Reshaping a nanobody against a Bradyrhizobium DNA-binding protein

The starting design is a 124-residue nanobody set against a DNA-binding protein from Bradyrhizobium, possibly a single domain of it.

Target: MATEQAPANYLPRKKAGAYIGERVRGRPYSEITLIGWERDGRGPPVTRIGRDVVYFIPSIEKWMRDQEQSVPGRRQSASAA

Starting nanobody: QVQLVESGGGLVQAGDSLRVSCAGSGFTFSLNPMGWFRQAPGKEREFVASINIFGRTKYADSVRGRFTISRDNAESMMYLQMNSLKPEDTAVYYCAALVPRGRTSNIADYEDYWGQGTQVTVSS

The two are predicted to dock like this:
């Protein structure tokens, strides 16, 4: 039985939480955590397909690199909204 | 309104320990990178330590092994425990946070916020 859940390079929320958590802290983040990040305007970008939420893996990876490299007081100014 | 207020500075002897604190408001500590910087008279402000949203820490080489950054997200407090202090650690210590102006997951849209600083003086 095939278990294809999302397009190539996309992860559903539960798998995105595992992807992130295992790489940054050695254990998964829960879906509730990712939902909370999204609600607060944080976390990796989401893609909505109807009622489904998926995450594009390269966008997850960029977001994680940005968080790992972010330090106050060292960045060049970027345009503010 | 983002506000950061340092406290706990003072005069100590070389070899002593001291803990400085940063109280913050107007943002969620666990969702924003934070750190400590210091500035000695006549010198540029320099990085001391940072903690990111995943809890990962970084330290300047000059303080590694002696200083420890920590954060209590529930109390909105960040700390810098400074052990084995040396006269060259004398400086004004600033806490800093990288906080967005609005809803965004793009770190490039975050801005730096600074406290007023707390003086630490280490005499020999």
């Amino acid at each position: 039985m095939a278990t294809e859940q999302a397009p190539a390079n996309y992860l559903p929320r539960k798998k995105a939480g595992a992807y992130i958590g295992e790489r940054v802290r050695g254990r998964p983040y829960s879906e509730i955590t990712l939902i909370g990040w999204e609600r607060d305007g944080r976390g990796p970008p989401v893609t909505r397909i109807g009622r489904d939420v998926v995450y594009f893996i390269p966008s997850i990876e960029k977001w994680m690199r940005d968080q790992e490299q972010s330090v106050p007081g060292r960045r060049q100014s970027a345009s503010a909204a | 309104q983002v506000q950061l207020v340092e406290s706990g500075g003072g005069l100590v002897q070389a070899g002593d320990s001291l803990r400085v604190s940063c109280a913050g408001s107007g943002f969620t500590f666990s969702l924003n990178p934070m750190g400590w910087f210091r500035q000695a008279p006549g010198k540029e402000r320099e990085f001391v330590a940072s903690i990111n949203i995943f809890g990962r820490t970084k330290y300047a080489d000059s303080v590694r092994g002696r200083f420890t950054i920590s954060r209590d997200n529930a109390e909105s407090m960040m700390y810098l425990q400074m052990n084995s202090l040396k006269p060259e650690d004398t400086a004004v210590y600033y806490c800093a946070a990288l906080v967005p102006r609005g809803r965004t997951s793009n770190i490039a849209d975050y801005e730096d916020y600074w406290g007023q600083g707390t003086q630490v003086t280490v005499s020999s």

The nanobody's CDR2 rests on a helical face around the target's W63 and Q67. CDR1 and CDR3 meet the target's R42 loop, while CDR3 and the framework flank its tail from S70 to R75. Numbering is sequential along each chain, not an antibody scheme. All structures and outcomes here are computed predictions, untested by experiment.

Each variant makes one swap in the parent, the best design so far.

After S105T, how well does the nanobody bind? Probably about as well as before, so the parent stays. This CDR3 serine hydrogen-bonds to the backbone of the target's G41 and G43 and packs against R42. Threonine only grazes them, suggesting those bonds are dispensable.

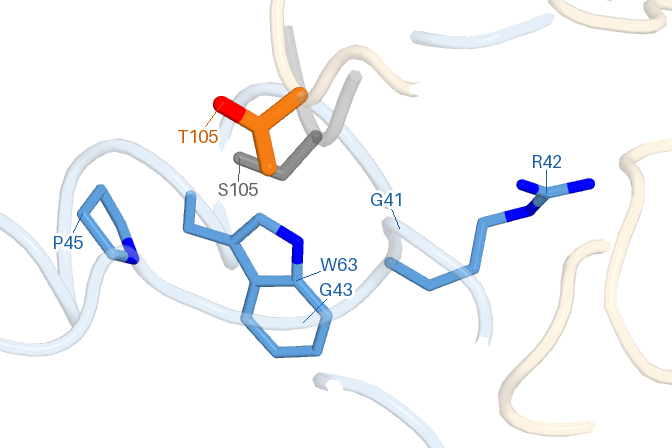
S105T beside the target's G41, R42 and G43, with the old side chain gray, the new one orange and target residues blue. Here and below, any dashes link polar atoms that lie close in one sampled model; the description keeps to bonds found in a majority of the models.

Which binds more strongly, Y110V or the parent? The parent, by prediction. In CDR3, tyrosine's backbone hydrogen-bonds to the target's R75, whereas valine makes no lasting contact. The binder's R103 also loses its bonds to the target's E38 and R39, so the ring may help shape the loop.

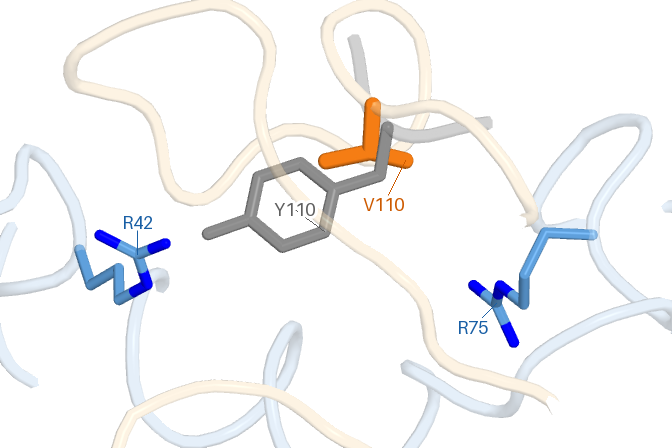
Y110V with the target's R42 and R75.

Would E111K hurt the grip? No, predicted binding holds steady, and the parent stays. This CDR3 glutamate has no stable contact, and lysine merely brushes the target's R75. Charge probably matters little at the interface's edge.

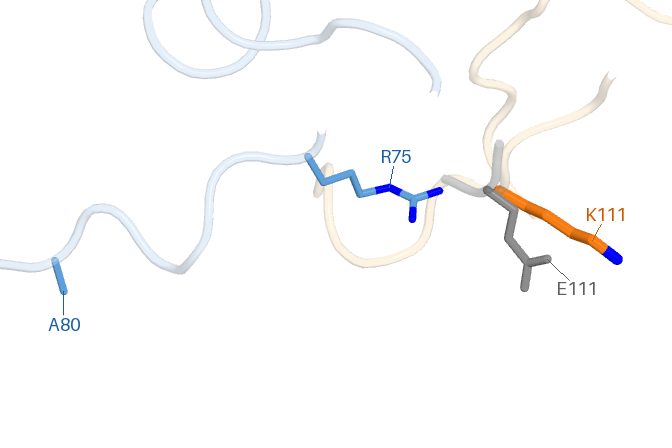
E111K with the target's R75 and A80.

How well does the nanobody bind with I53K? Probably less well. In CDR2, isoleucine packs against the target's W63 and Q67. Lysine keeps both and reaches W37, but placing a charge against this aromatic surface likely costs more than the added contact returns.

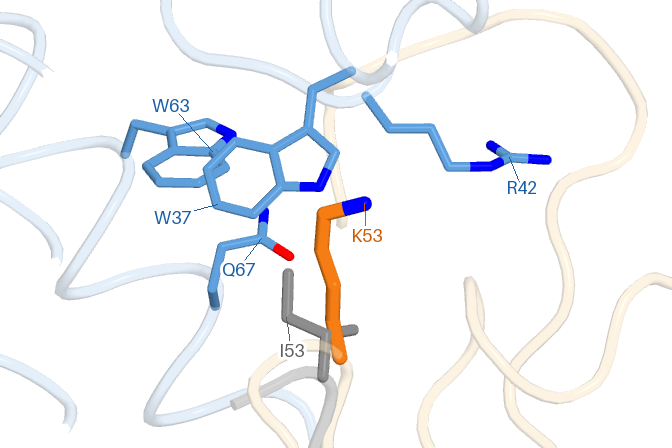
I53K with the target's W37, W63 and Q67.

Between N32D and the parent, which binds more strongly? The variant is predicted to, and it becomes the parent. Asparagine in CDR1 only skims the target's R42. Aspartate, similar in size but negatively charged, forms a salt bridge with it, the likely source of the gain.

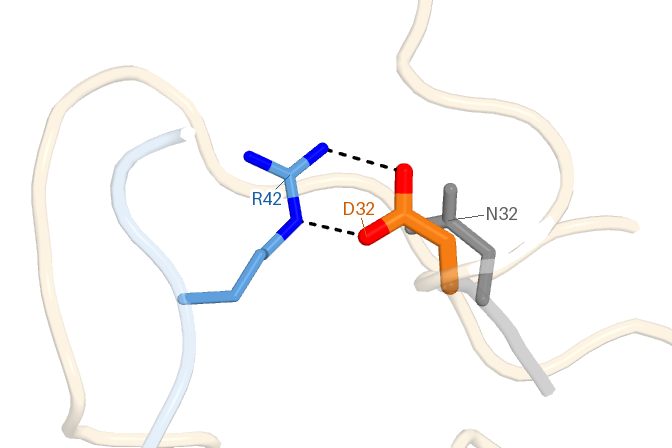
N32D with the target's R42.

Does P33T loosen the hold? No, predicted binding is about level, and the swap is set aside. This CDR1 proline rests against the target's S70. Threonine hydrogen-bonds to it and touches P72, but the binder's I107 loses a backbone bond to the target's R75, perhaps evening things out.

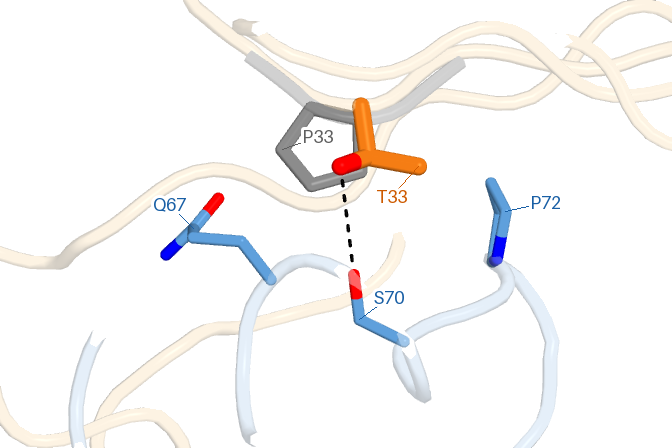
P33T with the target's Q67, S70 and P72.

What happens to binding after I107V? Probably very little, so isoleucine stays. The shorter CDR3 side chain still meets the target's D66, while the contact with S70 and the backbone bond to R75 disappear. Neither seems essential.

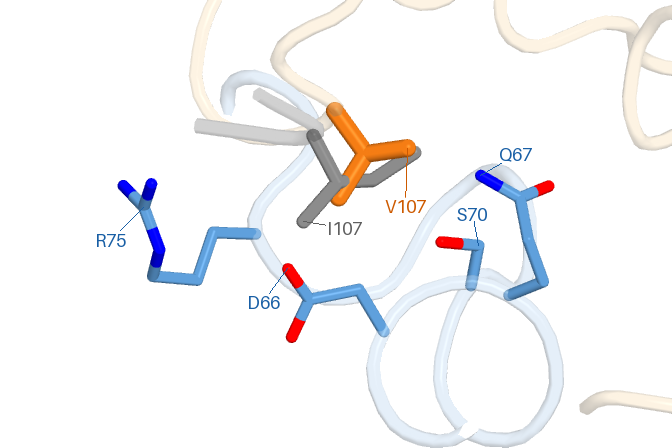
I107V with the target's D66, S70 and R75.

How does F54Y rank against the parent? The parent is predicted to bind far more strongly. This CDR2 phenylalanine nestles among the target's I20, V24, Y29, W63, M64 and Q67. Tyrosine loses I20, Y29 and M64, probably because the largely hydrophobic pocket cannot accommodate its hydroxyl.

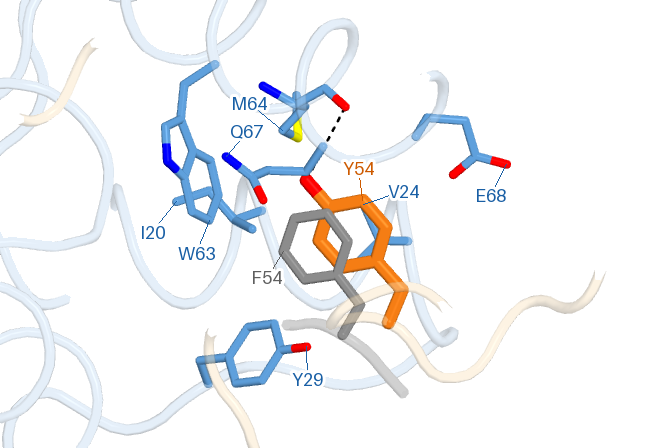
F54Y with the target's I20, V24, Y29, W63 and M64.

Would S50D weaken the grip? Yes, the predicted loss is large. Serine in CDR2 lies just within reach of the target's V71. Aspartate presses against that valine, and the binder's F47 loses contact with it. A charge seems to be displacing a favorable hydrophobic pairing.

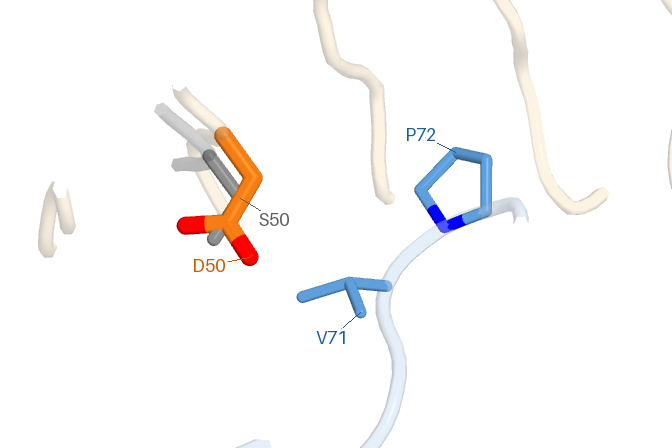
S50D with the target's V71 and P72.

With L98N, how well does the nanobody bind? Probably less well than the parent. Both leucine and asparagine reach from CDR3 to the target's P72, but a polar amide is likely a poorer partner for proline's hydrocarbon ring.

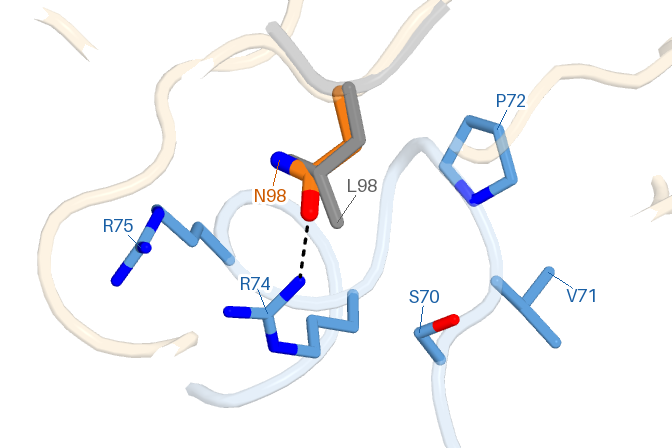
L98N with the target's V71, P72 and R75.

Which is the stronger binder, A108W or the parent? The prediction favors the parent. This CDR3 alanine grazes the target's R75, and tryptophan finds no consistent partner. The binder's R103 loses contact with the target's R39 and G41, hinting that the bulk disturbs the loop.

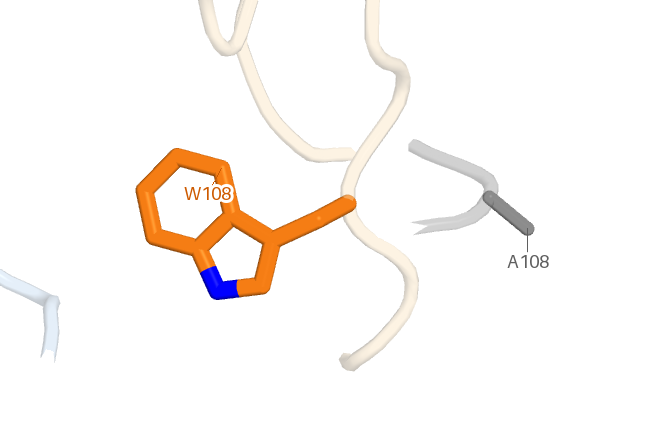
A108W, with the old binder laid onto the new pose and no target residue near enough to draw.

Does L98V hurt the hold? Yes, it is expected to weaken binding. Valine retains the target's P72 and adds R75, though the binder's W114 parts from the target's G73. Together with the asparagine result, this suggests that leucine's length and shape matter along with its hydrophobicity.

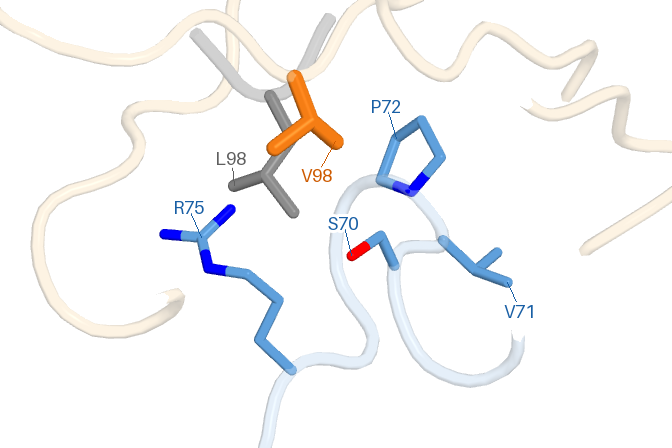
L98V with the target's P72 and R75.

After D112I, how does binding look? Probably far weaker. Aspartate in CDR3 hydrogen-bonds to the backbone of the target's G73, which isoleucine's side chain cannot do. That may explain the drop, but the variant's placement is too uncertain to read contacts from.

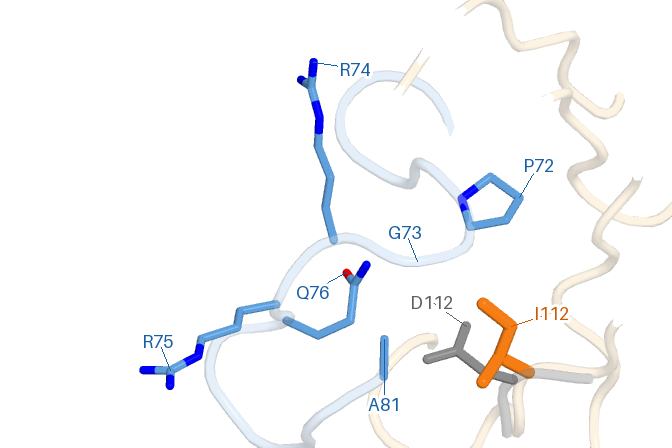
D112I with the target's P72, G73 and R74.

Set F54L against the parent: which binds more strongly? The parent, in the prediction. Leucine keeps much of the pocket, reaches the target's W37 and makes a backbone bond to Y29, yet loses I20 and M64. Tyrosine lost those too, suggesting that phenylalanine alone among them fits fully.

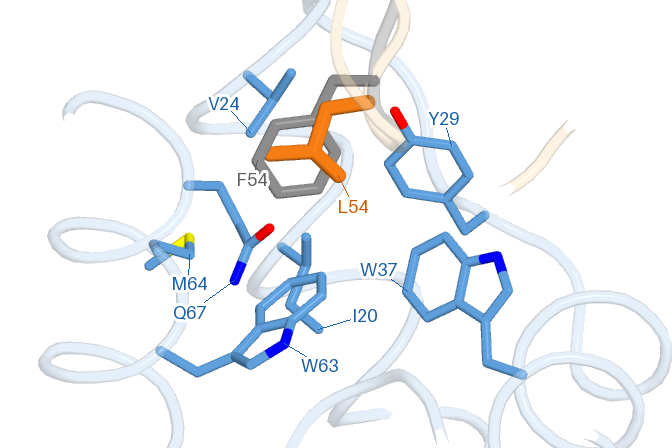
F54L with the target's I20, Y29, W37, W63 and M64.

Would D112N harm the grip? No, it is predicted to improve it, and this variant becomes the parent. Asparagine hydrogen-bonds to the backbone of the target's R74 as well as G73, and packs against G73. An amide can both donate and accept hydrogen bonds, which plausibly suits exposed backbone better than either aspartate or isoleucine.

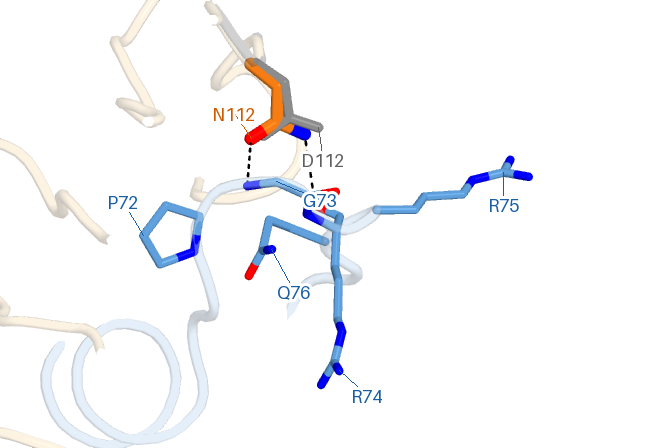
D112N with the target's G73 and R74.

How well does the L98R variant bind? Probably far less well. Leucine now touches the target's P72 and Q76. Arginine keeps P72 and trades Q76 for a hydrogen bond to S70, which apparently cannot offset a long, charged group in a space suited to leucine.

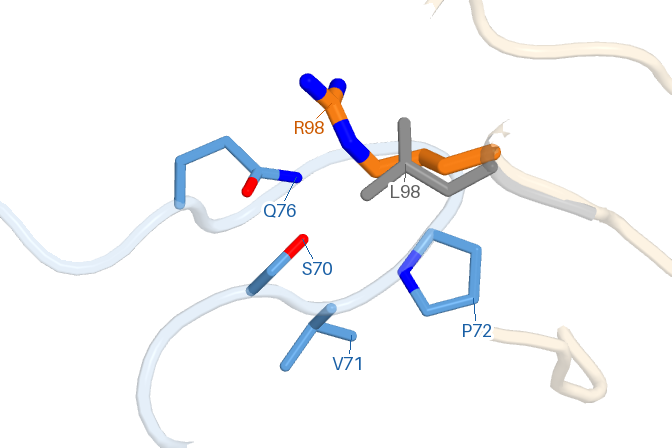
L98R with the target's S70, P72 and Q76.

Of F29V and the parent, which binds more strongly? The variant appears stronger in the prediction and becomes the parent. Neither side chain at this CDR1 position holds a contact with the target, and the binder's T28 loses touch with the target's D40. The contacts do not explain the gain.

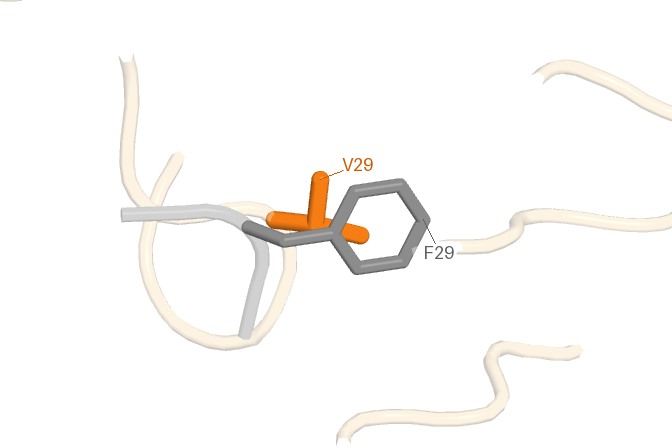
F29V, with no target residue near enough to draw.

Does G35A cost any grip? Yes, predicted binding weakens. Glycine at the end of CDR1 scarcely meets the target's P72, while alanine packs against it. The binder's S50 loses P72 and its K58 loses a backbone bond to the target's S70, so the methyl may nudge the tail out of place.

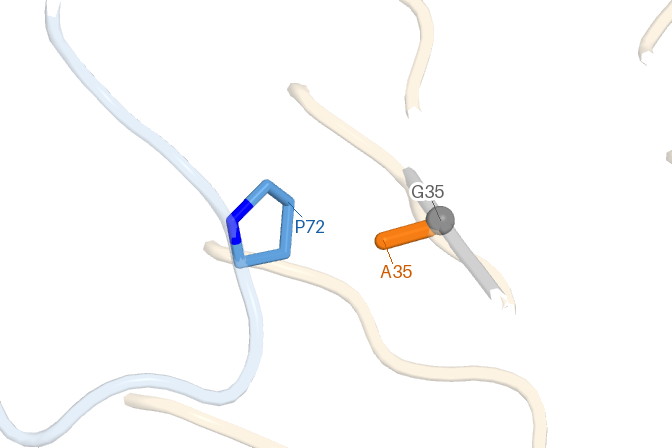
G35A with the target's P72.

The best design carries F29V, N32D and D112N. Its interface is modelled with confidence, and it is predicted to bind far better than the starting nanobody.

Final nanobody: QVQLVESGGGLVQAGDSLRVSCAGSGFTVSLDPMGWFRQAPGKEREFVASINIFGRTKYADSVRGRFTISRDNAESMMYLQMNSLKPEDTAVYYCAALVPRGRTSNIADYENYWGQGTQVTVSS

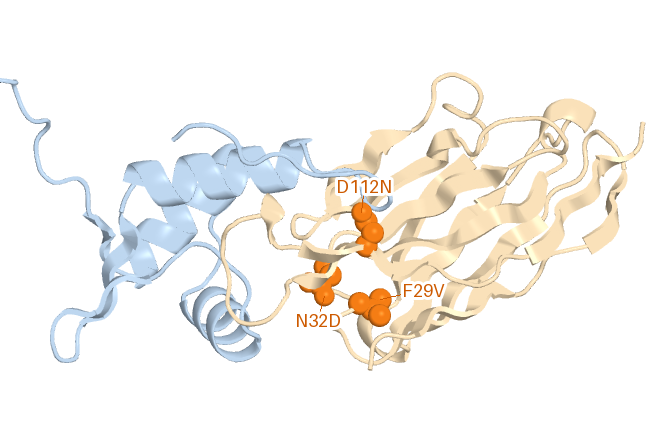
The final complex, with the target pale blue, the binder pale orange and the side chains changed from the start as orange spheres.

What does this target want from a binder? On its helical face, the predictions favor phenylalanine at binder position 54, filling the pocket around the target's I20, W63 and M64, with hydrophobic isoleucine beside it at 53. They favor aspartate at 32 opposite the target's R42. Along the tail, they favor leucine at 98 against the target's P72, asparagine at 112 for the backbone of G73 and R74, and little bulk at 35 and 50. Valine at 29, alanine at 108 and tyrosine at 110 are also preferred, perhaps indirectly, while 33, 105, 107 and 111 tolerate the swaps tried.

The predictions argue against charge at 50, 53 or 98, a hydroxyl on the ring at 54, and a hydrophobic side chain at 112. A new contact is no guarantee of improvement when its chemistry or shape is a poor match for the surface.